A tryptophan on a helix marks this site on an SCP2 domain-containing protein from Chloroflexota, with leucines, a tyrosine and charged residues nearby. The binder is an antibody Fv. All structures and binding outcomes here are computed, and none has been tested by experiment.

Target: MEPPPGLTCRDAIRGMPLAFNAHAAAGLRAVIQFRITGAEPGDYYLRIAGGECFFHEGVFDKPDVSIHARSEVWLAIAHGELDGTLAYLTGRYRVEGNVWLLIRLKSLFSATGKA

Starting binder: VH: EVQLVESGGGLVQPGGSLRLSCAASGFTSFISLDHWVRQAPGKGLEWVASILPSKGITSYADSVKGRFTISADTSKNTAYLQMNSLRAEDTAVYYCARTQIDSDTEVYEGYPGQIEYWGQGTLVTVSS VL: DIQMTQSPSSLSASVGDRVTITCRASQSTDNGVAWYQQKPGKAPKLLIYSDDNLQSGVPSRFSGSRSGTDFTLTISSLQPEDFATYYCQQVDGYIFTFGQGTKVEIK

In silico complex, binder last:
Amino acid sequence: MEPPPGLTCRDAIRGMPLAFNAHAAAGLRAVIQFRITGAEPGDYYLRIAGGECFFHEGVFDKPDVSIHARSEVWLAIAHGELDGTLAYLTGRYRVEGNVWLLIRLKSLFSATGKA
Amino acid sequence: EVQLVESGGGLVQPGGSLRLSCAASGFTSFISLDHWVRQAPGKGLEWVASILPSKGITSYADSVKGRFTISADTSKNTAYLQMNSLRAEDTAVYYCARTQIDSDTEVYEGYPGQIEYWGQGTLVTVSS
Amino acid sequence: DIQMTQSPSSLSASVGDRVTITCRASQSTDNGVAWYQQKPGKAPKLLIYSDDNLQSGVPSRFSGSRSGTDFTLTISSLQPEDFATYYCQQVDGYIFTFGQGTKVEIK
């Protein structure tokens, strides 16, 4: 299901815990930092531990991965207008740290089994 | 040992067709973007086409759109370039190349989009 | 599409010289630039990615930098094995673009 009209980049990231797949995240402890620039700048992070995921505002001291993207780029990914893997491989956003955690985002934040 | 090996080059008449293959071996990558890049004799590098095999997403240079088709067979770890309606200006060495996310989790900062792996090239000559 | 205008098209230099090669992108973008070295009859070799990061195994005499839409490859002290053609490359959207190349020749 596509995000509602008027969704901000903050709203898209803040909503990610609602789609969290605890099975895909079994045993995972990680912090995923977002450093958003562009039209709607902001810093946010997702904290994963114990099969749970929580949204926070701000910058975590030592995140496992840090995603640096313009808000319009991340929103396009969230809306399905831009493939996230191809966007990474073609340089549409920047990543520091554990890039394999980035690749797992789709499986970690999926609607599978939520019917 | 990581290798990309092109094959299928040769001499062909204008208007003809040719299919290039790129066999990959020694890679442990989970995600890759496969490219064809060509170089006409005495000229610079020209990107031709790319494919993300995991998603089937393709892109093409304007000079080849509608004439060339990139594809991949992940079960054979092989990429292809089908070249139709060939022209004299398509004469070049064709390199297959790869951008990938390595299995090593130590990939560090920057913008991907670099082309890390290159084959040795295969010559295509389009001449009457 | 972004065009990459590379300059100079060729240069002559002596071993030990500092060499600077420039690429200019036709438009501003957040994407990084890669630099490649190519010797006659060989495939290109990645030197620099993301503007200023050295690829593994590349000597530290190579460096890259960015200022706005201008990108620079510098060889701080040219060595005999550095005589080659150099290309910059950028990607915008899903379109990859190379500069025209700079041939570095021994004086």

Numbering runs sequentially along each chain. Binder residues are marked VH or VL, and unmarked residues belong to the target.

VH Leu33, in CDR-H1, rests against the target's helical Leu86 and Leu89. What does the swap VH Leu33 to Thr do?

Prediction: The swap is predicted to impair binding, and the variant cannot be placed reliably. Shorter and more polar, threonine probably covers the leucines poorly. The starting design remains the running best.

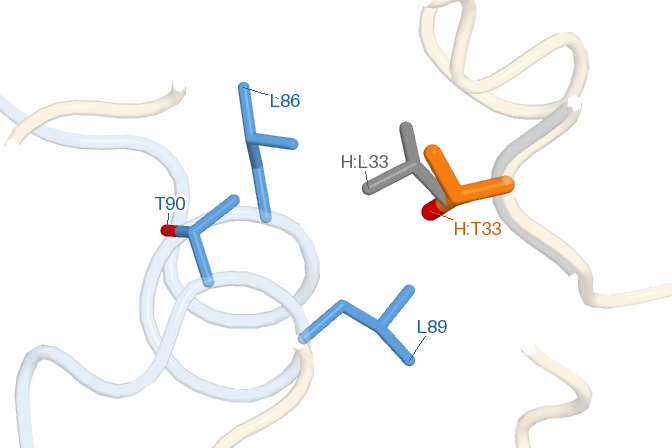
VH Leu33 to Thr near Leu86, Leu89 and Thr90, overlaid on the earlier pose, with the old side chain gray, the new one orange and target residues blue. Here and below, any dashes link polar atoms that lie close in one sampled model; some don't hold up in repeat predictions, and the text doesn't count them.

In CDR-L3, VL Val91 and VL Phe96 both contact Thr90. What follows from VL Val91 to Glu with VL Phe96 to Gln?

Prediction: Predicted affinity decreases, with no trustworthy pose. Polar replacements may be costly to bury against Thr90, though either swap could be responsible.

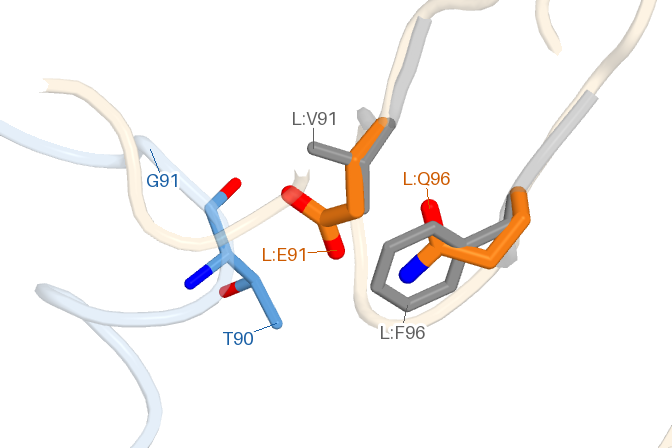
VL Val91 to Glu and VL Phe96 to Gln, overlaid near Thr90 and Gly91.

VH Lys55, in CDR-H2, forms a salt bridge with Asp83 near the like-charged Lys106. VL Gly93 hydrogen-bonds through its backbone to Thr90, which VL Phe96 also touches. How does a variant with VH Lys55 to Arg, VL Gly93 to Arg and VL Phe96 to Val fare?

Prediction: Predicted binding is reduced, and the placement is uncertain. Arginine keeps the charge at VH 55, so disruption around Thr90 is a plausible but unproven cause.

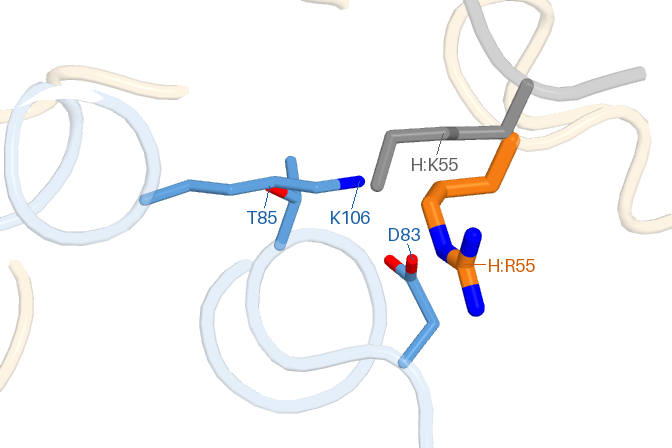
VH Lys55 to Arg, overlaid near Asp83, Thr85 and Lys106.

VH Ile31, in CDR-H1, touches Ile103. In CDR-H3, VH Tyr111 lies against Gly91, Tyr93 and Arg94, while VH Gly113 shares a backbone hydrogen bond with Leu89. What comes of VH Ile31 to Asp, VH Tyr111 to Ser and VH Gly113 to Phe?

Prediction: Together they are predicted to destabilize the complex, and no dependable pose emerges. Lost nonpolar surface or crowding at the backbone bond could each explain it.

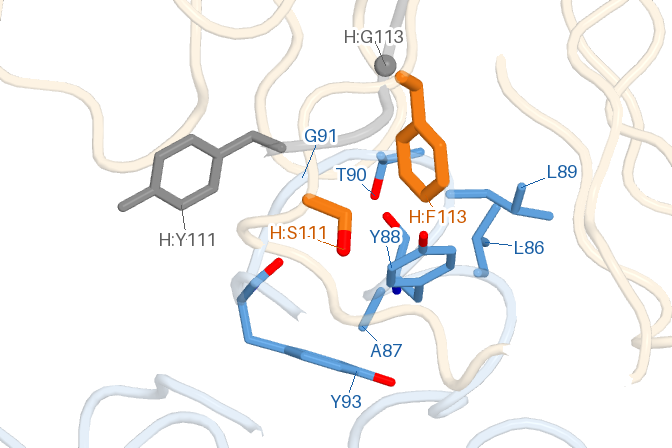
VH Tyr111 to Ser and VH Gly113 to Phe, overlaid near the target stretch from Leu86 to Tyr93.

VH Pro112, in CDR-H3, sits against Tyr88 and Leu89. What is the effect of VH Pro112 to Gly?

Prediction: The swap is predicted to improve binding, and this variant becomes the running best. The glycine only grazes Thr90 and Gly91, but VH Thr99 gains Leu89, and VH Tyr111 trades Arg94 for Tyr88 and Leu89. VL Phe96 loses Thr90. Added flexibility may let the loop settle against the helix.

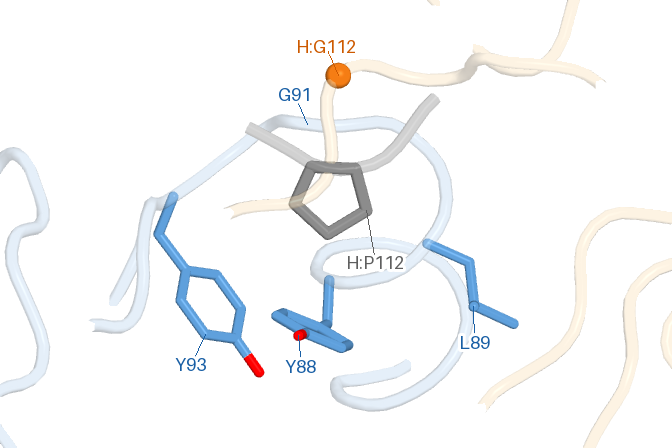
VH Pro112 to Gly beside Tyr88, Leu89, Gly91 and Tyr93.

VH Leu33 now contacts Leu86. What happens with VH Leu33 to Phe?

Prediction: Predicted affinity decreases. The ring reaches Leu86, Leu89 and Thr90, but VH Thr99 and VH Tyr111 both lose Leu89. Its bulk seems to displace useful neighbors.

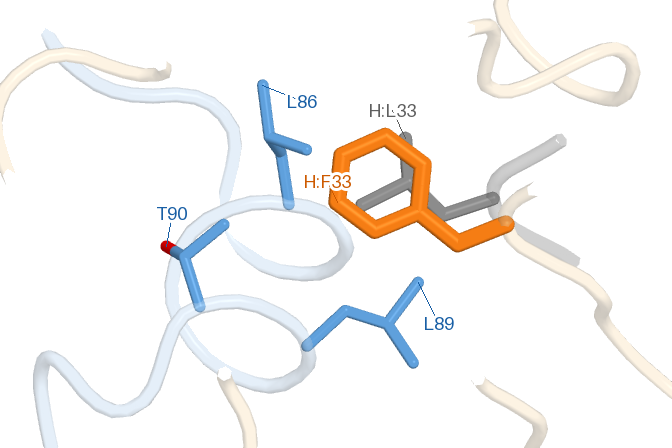
VH Leu33 to Phe beside Leu86, Leu89 and Thr90.

At the same contact with Leu86, what about VH Leu33 to Gly?

Prediction: Predicted binding is greatly reduced, and the pose is unreliable. Removing the side chain probably leaves a hollow. With threonine and phenylalanine also faring worse, this position appears to suit a medium-sized aliphatic residue.

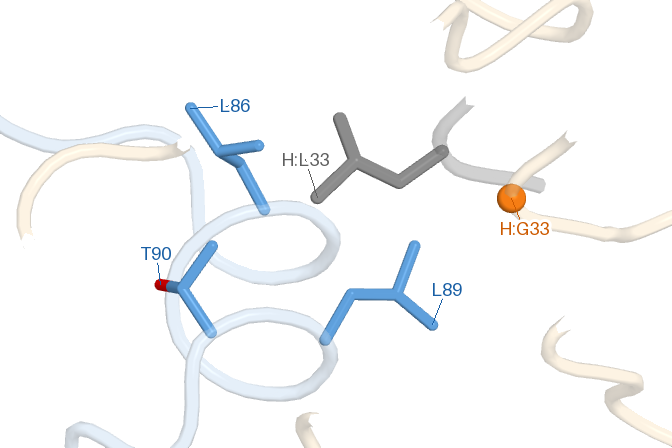
VH Leu33 to Gly beside Leu86, Leu89 and Thr90.

VH Leu33 meets Leu86, and VH Gly112 skims Thr90 and Gly91. How do VH Leu33 to Tyr and VH Gly112 to Asn fare together?

Prediction: The pair is predicted to destabilize the complex severely, leaving no credible placement. Both add bulk near the helix and may crowd it, but their shares cannot be separated.

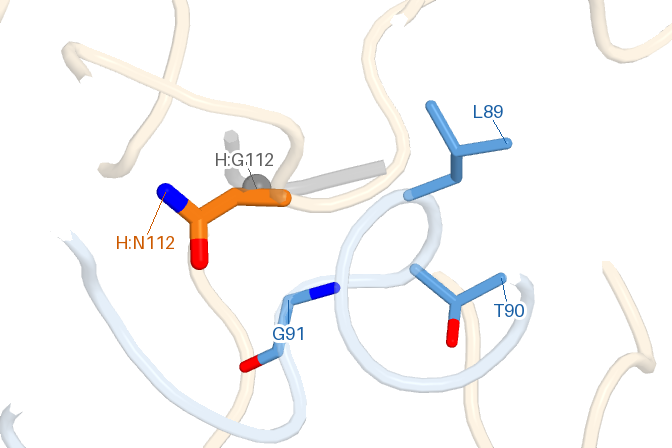
VH Gly112 to Asn, overlaid near Leu89, Thr90 and Gly91.

VH Ile31 touches Ile103, and VH Gly113 bonds to the backbone of Leu89. What results from VH Ile31 to Met with VH Gly113 to Arg?

Prediction: Predicted affinity decreases sharply, and the docking is uncertain. Methionine stays nonpolar, so arginine crowding the backbone bond is the likelier cause, although neither swap is tried alone.

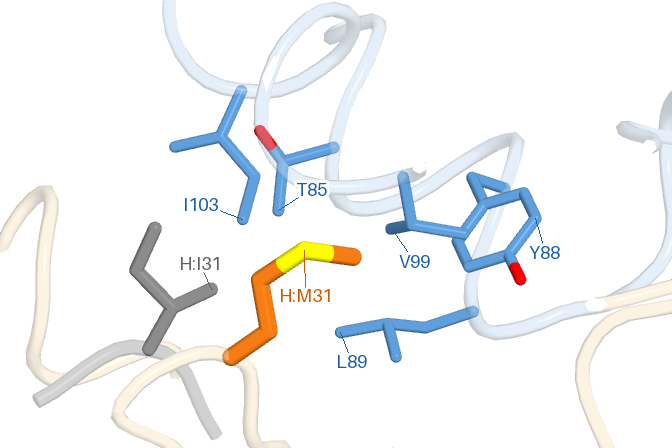
VH Ile31 to Met with Thr85, Tyr88, Leu89, Val99 and Ile103.

VH Lys55 pairs with Asp83 near Lys106, and VH Glu109, in CDR-H3, brushes Val95. What do VH Lys55 to Ser and VH Glu109 to Thr bring?

Prediction: Predicted binding is improved, and both swaps join the running best. The serine only brushes Asp83, and the threonine lightly touches Tyr88. Relief from repulsion by Lys106 may offset the lost salt bridge, but the contacts do not show which swap helps.

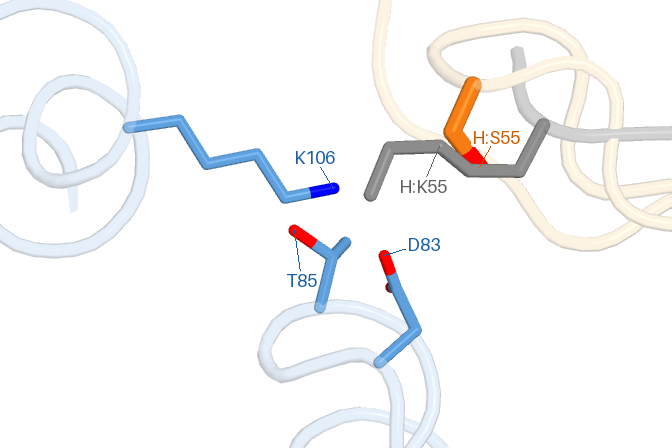
VH Lys55 to Ser beside Asp83, Thr85 and Lys106.

In CDR-L1, VL Asp30 forms a salt bridge with Arg70, while VL Gly32 has no steady target contact. What is expected of VL Asp30 to Asn with VL Gly32 to Pro?

Prediction: These swaps are predicted to stabilize the complex and are carried forward. The asparagine still lies against Arg70, the proline meets Gly91, and VH Gly110 gains a backbone hydrogen bond with Val95. Proline may stiffen the loop while supplying nonpolar surface.

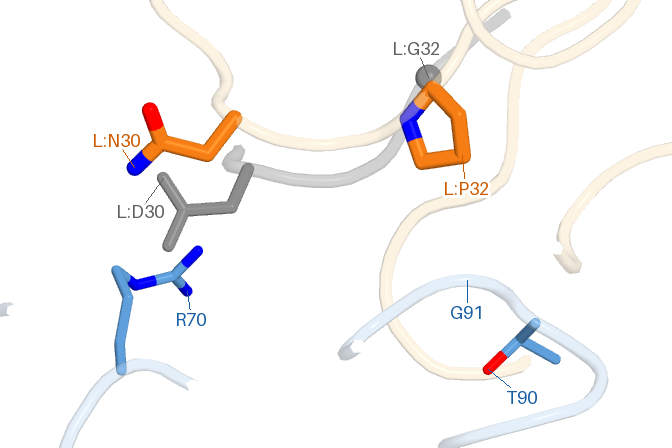
VL Asp30 to Asn and VL Gly32 to Pro beside Arg70, Thr90 and Gly91.

In CDR-H3, VH Glu106 grazes Gly97 and Asn98, and VH Gly110 bonds to the backbone of Val95. How does VH Glu106 to Tyr with VH Gly110 to Tyr turn out?

Prediction: The combination is predicted to impair binding. VH Tyr106 covers Asn98, Val99 and Trp100, but VH Tyr110 merely brushes Glu96. Backbone bonds to Val95 and Gly97 vanish, while VH Leu33 loses Leu89 and VH Ile57 loses Leu86. Despite gains elsewhere, the rings may shift the binder unfavorably.

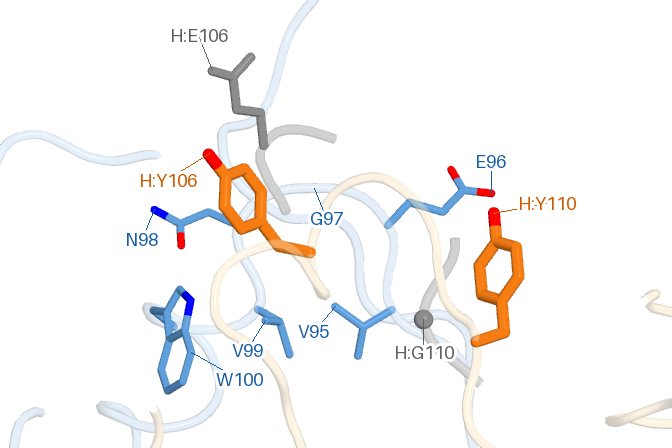
VH Glu106 to Tyr and VH Gly110 to Tyr along Val95 to Trp100, with the old binder overlaid on the new pose.

Starting again from that backbone bond with Val95, what does VH Gly110 to Phe do alone?

Prediction: Predicted binding is essentially unchanged, so the running best stays. The ring leans on Arg94, and the backbone bonds to Val95 and Gly97 are lost. VH Tyr111 gains Tyr88, Leu89 and a backbone bond with Gly91, which may compensate. A ring at VH 110 thus seems tolerable in itself.

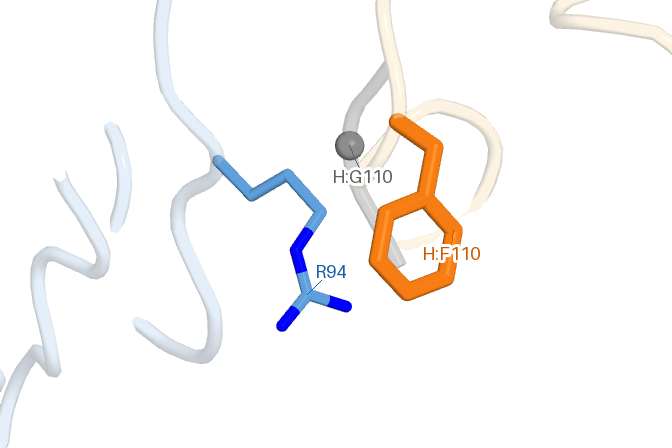
VH Gly110 to Phe beside Arg94, with the old binder overlaid on the new pose.

VL Pro32 rests on Gly91. What follows the reverse swap, VL Pro32 to Gly?

Prediction: Predicted affinity decreases. The glycine makes no steady contact, and VH Ser103 loses its hydrogen bond to Trp100, although VH Tyr111 gains Gly91 and Tyr93. This isolates a contribution from the proline, probably through contact or stiffness.

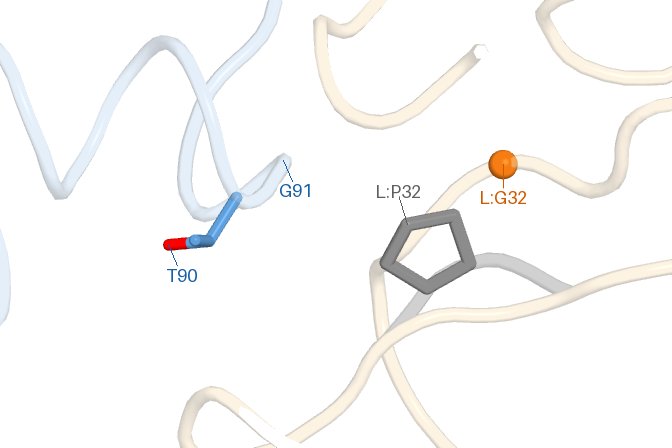
VL Pro32 to Gly beside Thr90 and Gly91.

VH Ser103, in CDR-H3, touches Trp100 and hydrogen-bonds to it through the backbone. VL Asn53, in CDR-L2, has no steady contact, and VL Tyr94, in CDR-L3, lies against Leu82 and Leu86. What do VH Ser103 to Pro, VL Asn53 to Lys and VL Tyr94 to Gly do?

Prediction: Together they are predicted to improve binding, and all are kept. The proline rests against Trp100 without the hydrogen bond, neither new VL residue holds a steady contact, and VH Tyr108 gains Tyr88. Proline's ring may suit the flat indole, but no single swap can be credited.

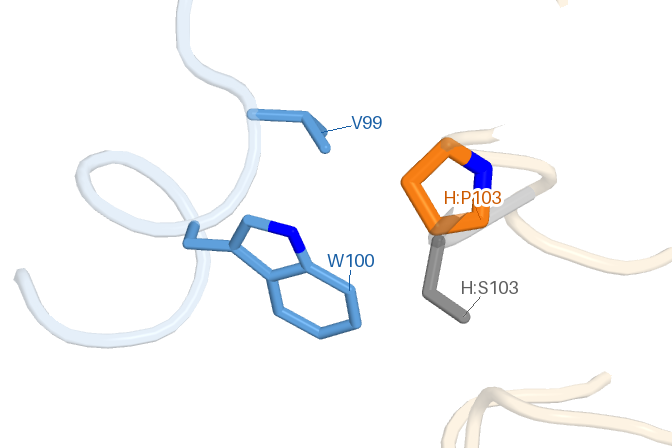
VH Ser103 to Pro beside Val99 and Trp100, with the old binder overlaid on the new pose.

This last variant is the overall best. Its predicted binding is greatly improved over the start, with moderate confidence in the modelled interface.

Final binder: VH: EVQLVESGGGLVQPGGSLRLSCAASGFTSFISLDHWVRQAPGKGLEWVASILPSSGITSYADSVKGRFTISADTSKNTAYLQMNSLRAEDTAVYYCARTQIDPDTEVYTGYGGQIEYWGQGTLVTVSS VL: DIQMTQSPSSLSASVGDRVTITCRASQSTNNPVAWYQQKPGKAPKLLIYSDDKLQSGVPSRFSGSRSGTDFTLTISSLQPEDFATYYCQQVDGGIFTFGQGTKVEIK

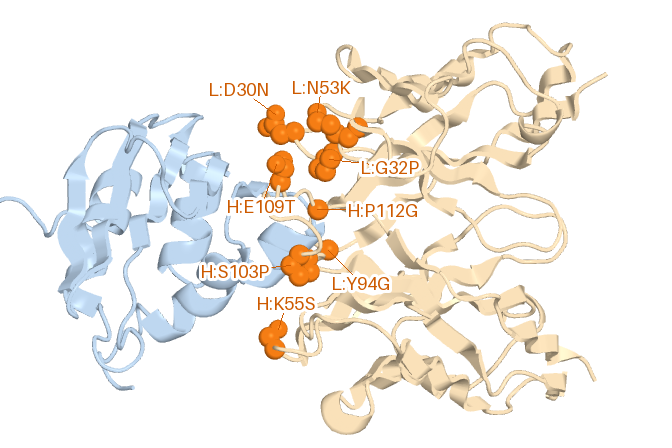
The final complex, with the target pale blue, the binder pale orange and side chains that differ from the start as orange spheres.

The predictions favor nonpolar cover for the helix from Thr85 to Thr90: leucine at VH 33, accompanied by VH Leu52, VH Thr99, VL Val91 and VL Phe96. Around Tyr88, Val99, Trp100 and Ile103, the best design uses VH Ile101, VH Pro103 and VH Tyr108. Glycine is favored at VH 112, as is proline at VL 32 against Gly91. VH Gly113, VH Gly110 and VH Tyr108 supply backbone bonds to Leu89, Val95 and Gly97, though the latter two can be traded for other contacts. Neutral polar residues suffice opposite Asp83 and Arg70.

The predictions disfavor smaller or aromatic residues at VH 33. Combined swaps also caution, less firmly, against bulk at VH 113 and polar replacements at VL 91 and VL 96.